# Reading a Nanobody Interface on a Halobacterial Dehydratase

The target is a dehydratase from Halobacteria; the stretch shown may be one domain of it. In both chains, residues are numbered sequentially along the sequence as shown.

Target sequence: MDAPSQGDTYTFERTFTREDVEQFAEVSQDTQARHTEPDEDGRLMVHGLLTATLPTKIGGDLDVLAASMEFEFTRPVYTGDTVTCVCTVESVEERPQRYDLSIDTVCRNESETVVLRATIDGHIWKD

Starting nanobody sequence: DVQLQASGGGSVQAGGSLRLSCVASQNVSSFLFMGWYRQVPGSQRERVALIFAMLTNYAGSVEGRFTISRDNAKNSIYLQMNNLKPEDSAVYYCRAYEGSDYWGQGTQVTVSS

The predicted pose of the binder on its target:
Amino acid sequence: MDAPSQGDTYTFERTFTREDVEQFAEVSQDTQARHTEPDEDGRLMVHGLLTATLPTKIGGDLDVLAASMEFEFTRPVYTGDTVTCVCTVESVEERPQRYDLSIDTVCRNESETVVLRATIDGHIWKD
Amino acid sequence: DVQLQASGGGSVQAGGSLRLSCVASQNVSSFLFMGWYRQVPGSQRERVALIFAMLTNYAGSVEGRFTISRDNAKNSIYLQMNNLKPEDSAVYYCRAYEGSDYWGQGTQVTVSS
């Protein structure tokens, strides 16, 4: 696979289920009531880090090894919500042994409201 | 149909090392979670290590000794087990989750004193 170019965009979406949140609560050991006890509408709040798996799934598909990630969680996400994550390659710098990348991320719900912003700096190693 | 193949178990003396491998029939980044569990006869399976996104989680009893890692090119996750102790003896199972649970066959790890 060729390395990404500046301006390339990648999209991934996920509808978060109650099972997803329950599994993530166990895995992360973040079992606060908002993530484990349904609200009046039968929903659980999705962990911020669970939403953050969307851009990291995209990074994994590109073989990016993240050096740092910065997340801003701007609105709550609930079970049943579909979140669409768009990653844009902001820069690519070629080195002798690797590519250095900066990736900008915006995730939106079905109402087009931003729920997550992220910046990921990382590397793709050459063979 | 997701298939997981675990391997790398065996017998070692206390203080030794083993590396477990789990090969998936699809891209390992397509799962929300993957990881390793272990079970001794008569007990429930217990979590050993999980990998989700860029985060890892370890049981307290193995922290600092075991390392989970992912290799997307080989559709695999690994468990590097160092400084093994007799209490680490168990059948180790690979797990993947994406809407449903998938479990590999167990691989036996036996640590003698």

Every structure and every verdict on binding here comes from a structure prediction model's view of the interface, not from a laboratory measurement.

## N27D and L55M

Explain what N27D, in CDR1, and L55M, in CDR2, do together to the binding of the nanobody. As modelled, they enhance it, and both are carried forward into the parent sequence. The contacts say little about why. The binder's N27 only grazes the target's D61, and D27 has no lasting contact at all. At position 55, leucine and methionine alike make only light contact with the target's L49. The gain is plain, its cause is not, and neither substitution can claim it alone.

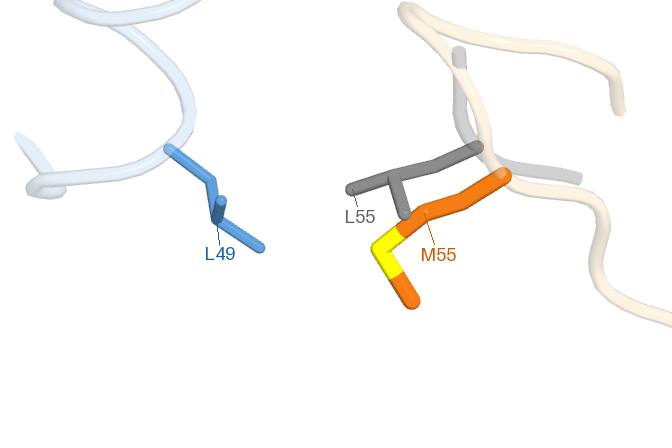
Close-up of L55M beside target residue L49, with the old side chain gray, the new one orange and the target blue. Throughout, dashed lines are the polar contacts of just the one model drawn; only those that persist from model to model count as bonds in the text.

## A53Y and D101V

Should A53Y, in CDR2, and D101V, in CDR3, go into the affinity-maturation round? Yes; the pair is predicted to boost binding, and it joins the parent sequence. A53 lightly touches the target's T53 and T56, whereas Y53 lies firmly against both and also reaches K57. D101 sits close to the target's E19, two negative charges together; V101 instead brushes Q23. Relief of that repulsion probably helps, though the larger surface of tyrosine may matter as much. Elsewhere, the binder's L32 gains contact with R14 and D20, and F33 with F24, while F52 lets go of V27.

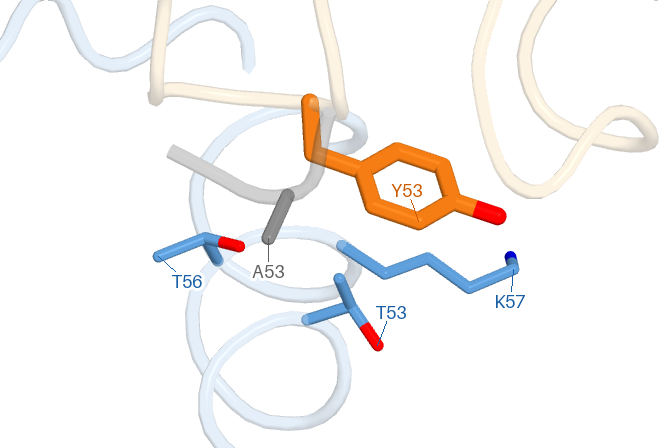
Close-up of A53Y with target residues T53, T56 and K57, the old binder laid onto the new pose.

## S29G and M54F

What's the effect of S29G, in CDR1, and M54F, in CDR2, on binding to the target? Negative, and strongly so by the model's reckoning; the parent sequence stands. S29 has only glancing contact with the target's K57 and D61, and G29 keeps just the first. M54 has far more to lose: it rests against T56, G59, G60, V64, A66 and I120, while F54 meets only T56 and M69. A stiff aromatic ring probably fits this varied surface less well than methionine's flexible chain. The binder's L32 also loses R14, F52 trades T53 for V27, and M55 loses A52.

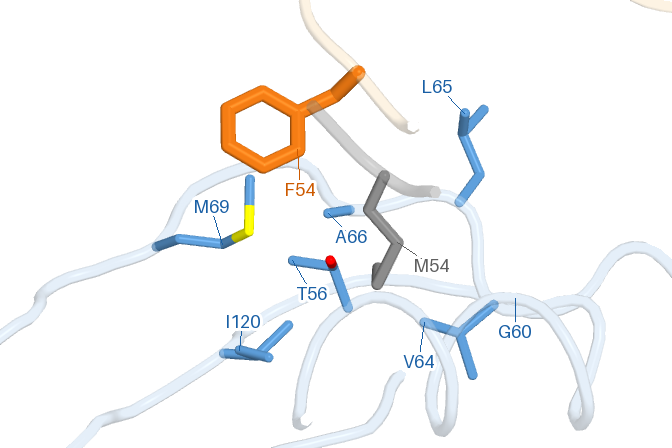
Close-up of M54F with target residues T56, G60, V64, L65, A66, M69 and I120.

## M55L and G99Y

Could you kindly advise me whether M55L, in CDR2, and G99Y, in CDR3, weaken or strengthen the grip of this binder on the target? They weaken it greatly, according to the prediction, so the parent sequence is kept. In that parent, M55 nestles against the target's A52, T53, T56 and F71; L55 is left with M69. Y99 adds only a faint touch on R14 to the one G99 already has on E19. The backbone of E98 gains a hydrogen bond to R14, but the binder's R70 loses its salt bridge with D61, F52 loses T53, and M54 loses I120. Leucine's shorter, branched side chain may be a poorer match here, but G99Y could share the blame.

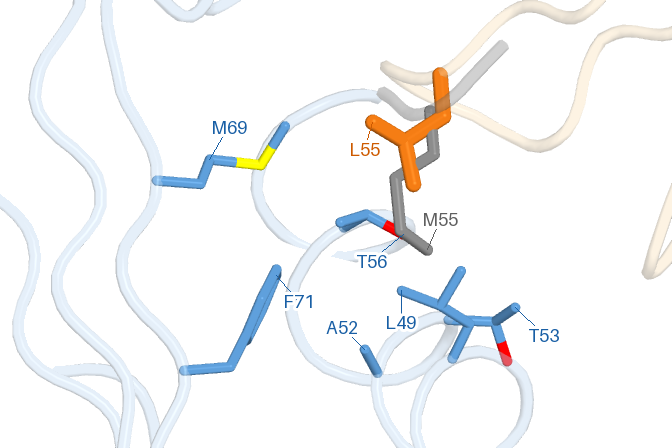
Close-up of M55L with target residues L49, A52, T53, T56, M69 and F71.

## F52N and M55G

Explain what F52N and M55G, both in CDR2, do to the binding of the nanobody. They impair it severely in the model, and the parent sequence is unchanged. Before the substitutions, F52 lies against the target's F24 and T53, and M55 covers A52, T53, T56 and F71. Afterward the model cannot place the variant reliably, so there are no new contacts to read. The likely reason is lost greasy surface: asparagine is polar, and glycine has no side chain to offer.

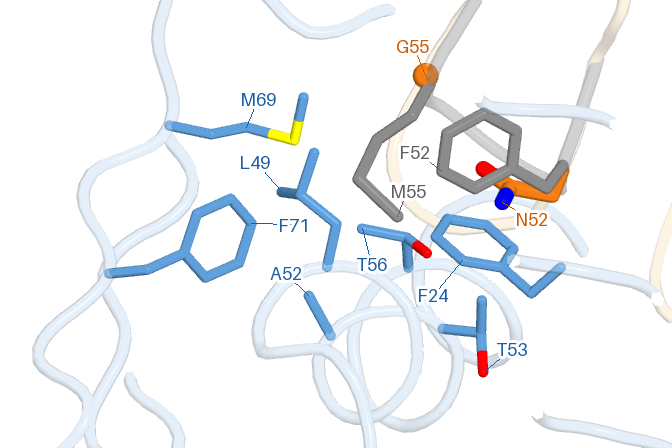
Close-up of F52N and M55G with target residues F24, L49, A52, T53, T56, M69 and F71, the variant laid onto the earlier design's pose.

## M55V and E98A

Should M55V, in CDR2, and E98A, in CDR3, go into the affinity-maturation round? No; together they are expected to undermine binding heavily, and the parent sequence remains. M55 gives up its contacts with the target's A52, T53, T56 and F71, and V55 merely skims T56 and M69. E98 holds a salt bridge with R14 that uncharged alanine cannot make, a loss that probably hurts. Y53 of the binder does pick up a hydrogen bond to R14, but L32 no longer rests against that arginine, and N72 drops its hydrogen bond to the backbone of G60. The two substitutions are not separated here.

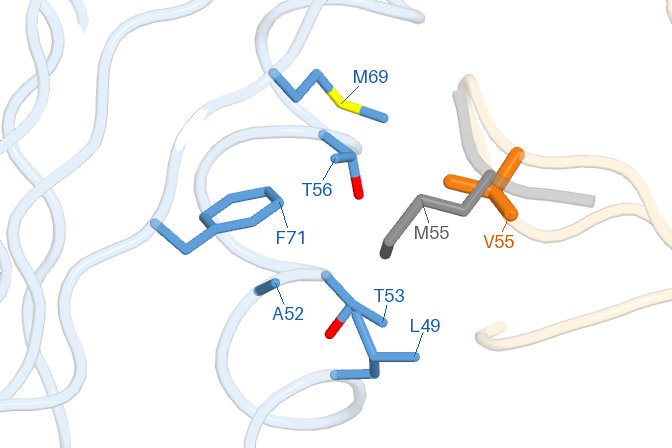
Close-up of M55V with target residues L49, A52, T53, T56, M69 and F71.

## Y53N and G99V

What's the effect of Y53N, in CDR2, and G99V, in CDR3, on binding to the target? Negative, by a wide margin in the prediction, and neither is carried forward. Y53 normally lies along the target's T53, T56 and K57, while G99 just grazes E19. The variant has no dependable modelled position, so what N53 and V99 touch is unknown. Asparagine, smaller and without a ring, probably covers less of that surface, but this pair cannot show how much of the damage belongs to valine at 99.

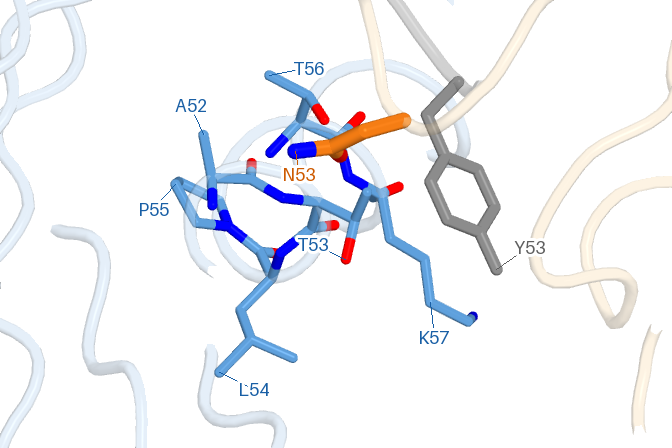
Close-up of Y53N with target residues A52, T53, L54, P55, T56 and K57, the variant laid onto the earlier design's pose.

## Y97F and S100R

Could you kindly advise me whether Y97F and S100R, both in CDR3, weaken or strengthen the grip of this binder on the target? They weaken it greatly, as computed, and the parent sequence holds its place. Y97 lies against the target's E19, D20 and Q23, and makes hydrogen bonds to both the side chain and the backbone of D20. S100 has no lasting contact. Phenylalanine keeps the ring but lacks the hydroxyl, so lost hydrogen bonding is a reasonable suspect. The model gives no reliable placement to confirm it, and the bulky, charged R100 may contribute.

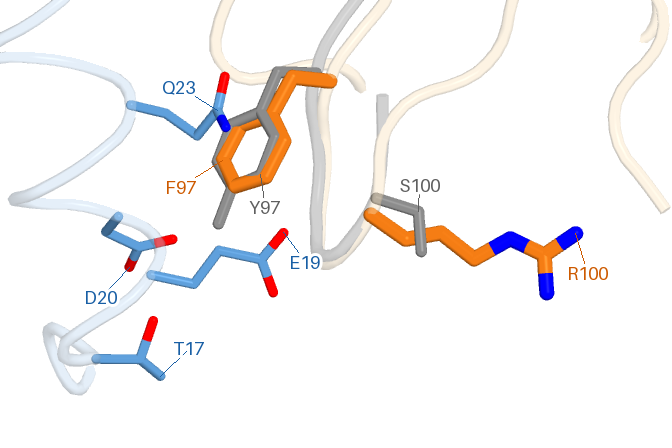
Close-up of Y97F and S100R with target residues T17, E19, D20 and Q23.

## R95K and Y97H

Explain what R95K and Y97H, both in CDR3, do to the binding of the nanobody. The model has them impairing it severely, and the parent sequence stays as it is. R95 makes a hydrogen bond to the target's Q23; lysine keeps the positive charge but not arginine's broader head. Y97 supplies contact with E19, D20 and Q23 plus its two hydrogen bonds to D20. Histidine is polar and has a ring, yet it is smaller than tyrosine and has no hydroxyl, which may be why it is no adequate stand-in. With the variant's position unresolved, the two effects cannot be told apart.

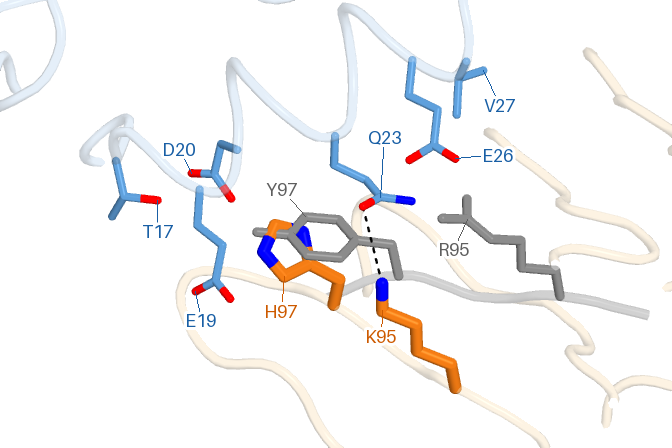
Close-up of R95K and Y97H with target residues T17, E19, D20, Q23, E26 and V27.

## L50D and Y53R

Should L50D and Y53R, both in CDR2, go into the affinity-maturation round? No; they are predicted to undermine binding badly, and the parent sequence is retained. L50 rests against the target's V27, one greasy side chain on another, and Y53 covers T53, T56 and K57. The substitutions put a negative charge where the first contact was and a positive charge near the positive K57. Both look unfavorable on simple charge and polarity grounds. The model finds no settled arrangement for this variant, so that remains an inference about the pair.

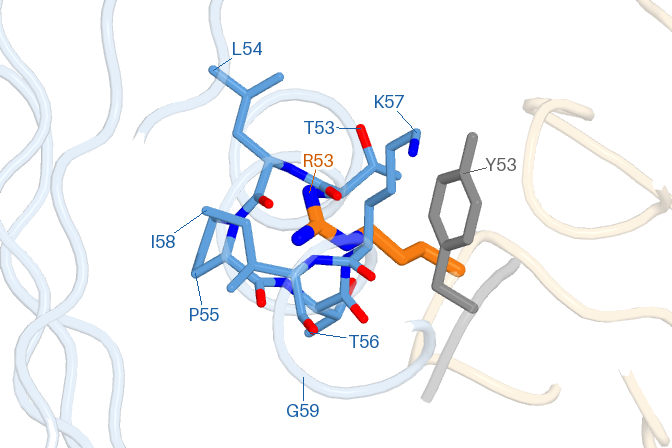
Close-up of Y53R with target residues T53, L54, P55, T56, K57, I58 and G59, the variant laid onto the earlier design's pose.

## Y53L and V101S

What's the effect of Y53L, in CDR2, and V101S, in CDR3, on binding to the target? Negative, and the modelled drop is large; the parent sequence survives. L53 still contacts the target's T53 and T56 and adds L49, but loses K57. S101 gives up V101's light touch on Q23. The whole binder also shifts: F52 gains V27 and M54 gains M69, while L32 loses R14 and D20, and F33 loses F24. Leucine has no aromatic ring to spread over the surface as tyrosine does, which may let the binder slide, though V101S is also in play.

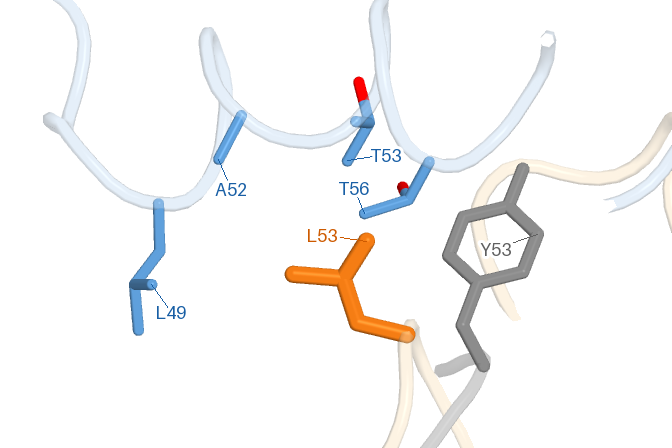
Close-up of Y53L with target residues L49, A52, T53 and T56, the old binder laid onto the new pose.

## L32R and L50G

Could you kindly advise me whether L32R, in CDR1, and L50G, in CDR2, weaken or strengthen the grip of this binder on the target? They weaken it greatly in the prediction, and the parent sequence goes on unchanged. L32 touches the target's R14, D20, L50 and T53, and L50 of the binder touches V27. An arginine at 32 brings a positive charge toward the positive R14, and glycine at 50 leaves no side chain for V27, so both changes plausibly cost something. No trustworthy pose emerges to show whether R32 finds D20 instead.

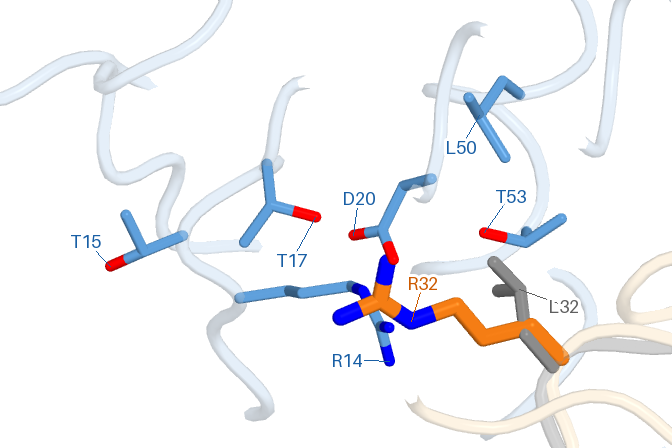
Close-up of L32R with target residues R14, T15, T17, D20, L50 and T53, the variant laid onto the earlier design's pose.

## Y97F and G99R

Explain what Y97F and G99R, both in CDR3, do to the binding of the nanobody. They impair it severely, so far as the model can tell, and the parent sequence is kept. Y97's contacts with the target's E19, D20 and Q23, and its hydrogen bonds to D20, are again at stake, and phenylalanine again lacks the hydroxyl. G99 only skims E19. An arginine there might be expected to attract that negative residue, but any such benefit does not rescue the pair, and the variant's placement is too uncertain to show one.

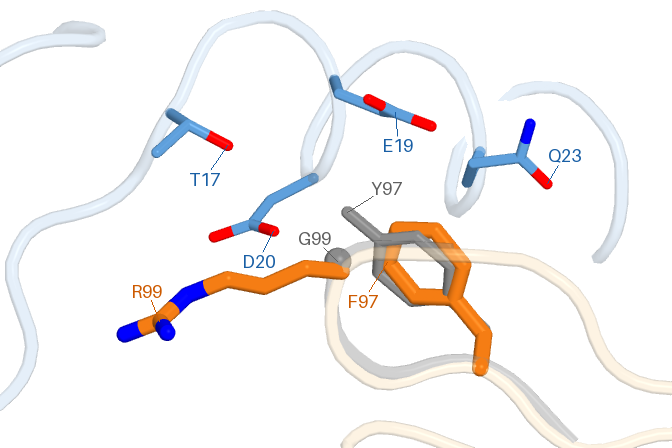
Close-up of Y97F and G99R with target residues T17, E19, D20 and Q23, the variant laid onto the earlier design's pose.

## S29G and Y97L

Should S29G, in CDR1, and Y97L, in CDR3, go into the affinity-maturation round? No; binding is predicted to suffer heavily, and the parent sequence stays. S29 contributes faint contact with the target's K57 and D61. Y97 contributes much more, against E19, D20 and Q23, with hydrogen bonds to D20. Leucine offers neither ring nor hydroxyl, so it probably cannot replace that combination. The model leaves the variant without a firm position, and S29G may add to the loss.

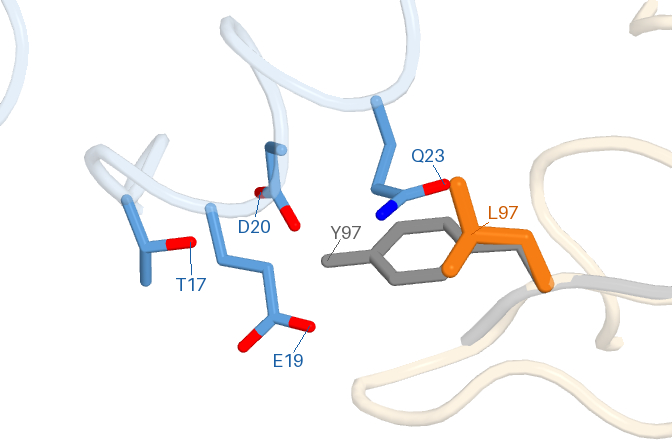
Close-up of Y97L with target residues T17, E19, D20 and Q23, the variant laid onto the earlier design's pose.

## Y53A and M55L

What's the effect of Y53A and M55L, both in CDR2, on binding to the target? Negative, plainly though not drastically in the model, and the parent sequence is not replaced. A53 keeps contact with the target's T53 and T56 but not K57, as its small side chain would suggest. L55 swaps A52, T53, T56 and F71 for M69. The binder's R70 also loses its salt bridge with D61, and N72 its hydrogen bond to the backbone of G60. Which substitution costs more is left open.

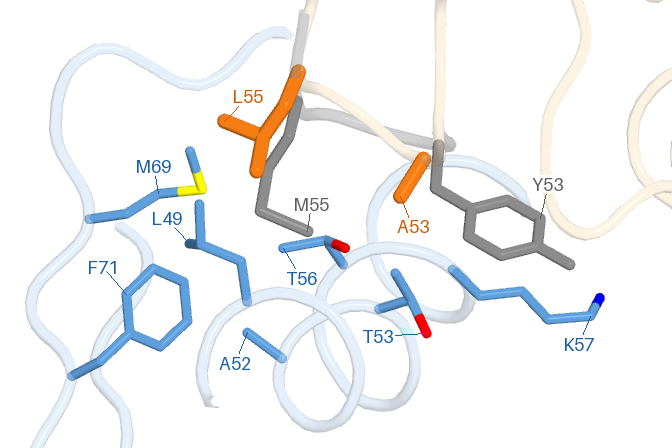
Close-up of Y53A and M55L with target residues L49, A52, T53, T56, K57, M69 and F71.

## F52L and Y53G

Could you kindly advise me whether F52L and Y53G, both in CDR2, weaken or strengthen the grip of this binder on the target? Neither; the modelled grip is essentially unchanged, and the parent sequence is kept. L52 still lies against the target's F24 and T53, and its backbone gains a hydrogen bond to T56. G53 only grazes T56, K57 and G60, where Y53 had solid contact. Meanwhile M54 and T56 form a backbone-to-backbone hydrogen bond, R95 forms a salt bridge with E26, and L32 loses T53. The new polar contacts may offset the lost tyrosine surface.

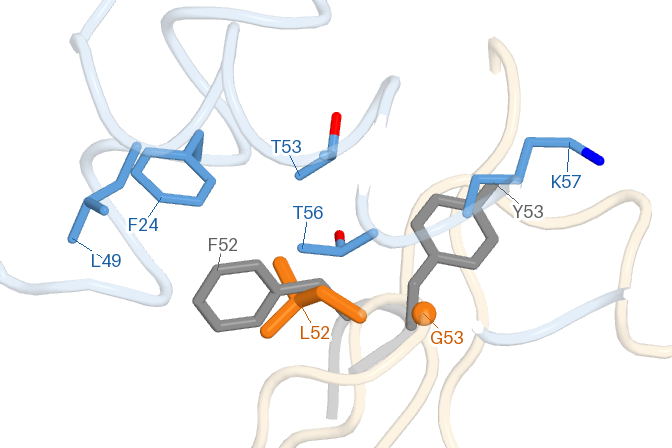
Close-up of F52L and Y53G with target residues F24, L49, T53, T56 and K57.

## L32W and G99T

Explain what L32W, in CDR1, and G99T, in CDR3, do to the binding of the nanobody. They impair it severely by prediction, and the parent sequence remains. Locally, that is a surprise. W32 keeps the target's R14, D20 and L50, adds F16, and forms a hydrogen bond to T53. T99 lightly touches R14 as well as E19, the backbone of E98 bonds to R14, F33 gains L50, and M55 gains L49. Against this, R70 loses its salt bridge with D61, and N72 its hydrogen bond to the backbone of G60. Those losses may matter, but the contacts do not fully account for so large a fall.

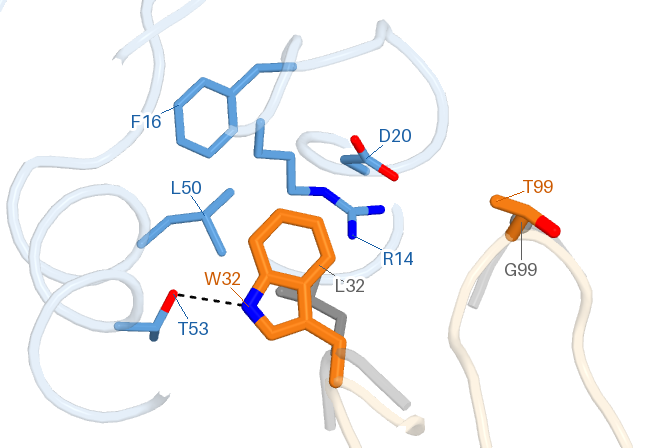
Close-up of L32W and G99T with target residues R14, F16, D20, L50 and T53.

## F52L and N57D

Should F52L and N57D, both in CDR2, go into the affinity-maturation round? Yes; the pair is predicted to boost binding, and both enter the parent sequence. L52 holds the same target residues as F52, namely F24 and T53, and position 57 has no lasting contact before or after. What changes lies around them: M54 gains M69, M55 gains L49, and V101 settles against Q23. Leucine is smaller than phenylalanine but still greasy, so it may let its neighbors fit more closely. The contacts do not reveal what D57 adds.

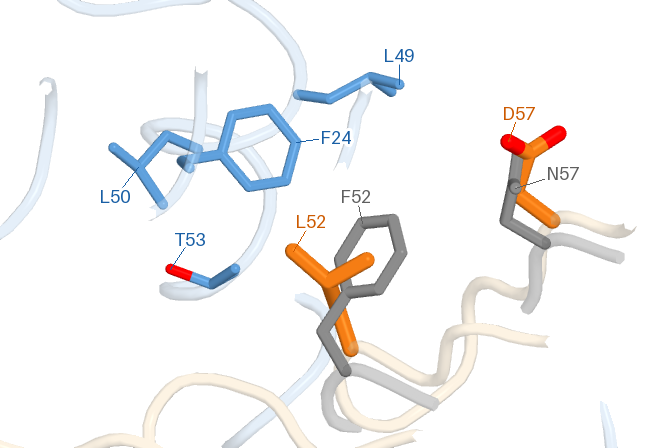
Close-up of F52L and N57D with target residues F24, L49, L50 and T53.

## The best design

The last parent sequence is the best overall, and the model ranks it far ahead of the starting nanobody. It carries N27D, F52L, A53Y, L55M, N57D and D101V.

Final nanobody sequence: DVQLQASGGGSVQAGGSLRLSCVASQDVSSFLFMGWYRQVPGSQRERVALILYMMTDYAGSVEGRFTISRDNAKNSIYLQMNNLKPEDSAVYYCRAYEGSVYWGQGTQVTVSS

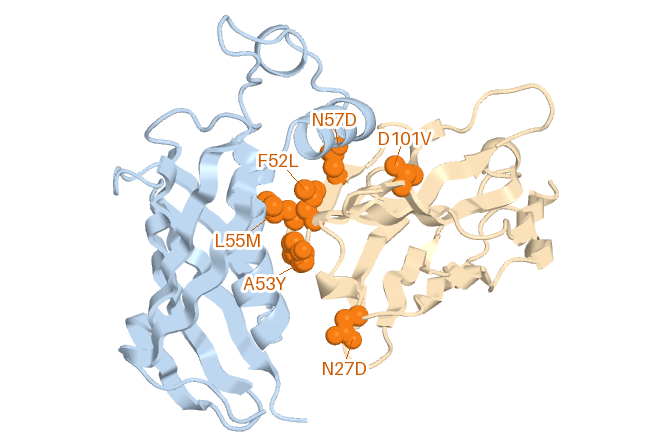
The whole final complex, with the target pale blue, the binder pale orange, and the side chains that differ from the start shown as orange spheres.

## What this target wants from a binder

The predictions favor a greasy CDR2 set between polar anchors. Binder positions 50, 52, 54 and 55 face a largely nonpolar patch that includes the target's F24, V27, L49, A52, M69 and F71. Leucine serves at 50 and 52, and methionine at 54 and 55. Leucine, valine and glycine at 55 all appear in weaker variants, though always with a partner substitution. Polar or missing side chains in this stretch are best avoided.

At 53, tyrosine is the favored choice for covering T53, T56 and K57, but not an absolute need, since glycine there, paired with F52L, breaks even. In CDR1, leucine at 32 looks better than arginine or tryptophan, again judged only in pairs.

CDR3 supplies the polar anchors. Y97 deserves the most protection: phenylalanine, histidine and leucine all coincide with large predicted losses, which suggests that ring and hydroxyl are needed together. Keeping E98 for R14 and R95 for Q23 is also sensible, though each was changed only alongside another contact residue. At 101, a small greasy valine is favored over an aspartate facing E19. G99 is best left alone, since every pair that replaces it does much worse, even if glycine's own share is never isolated.

Finally, count contacts with caution. L32W gains several and its variant still falls, while N27D and N57D touch nothing steadily yet belong to pairs that improve.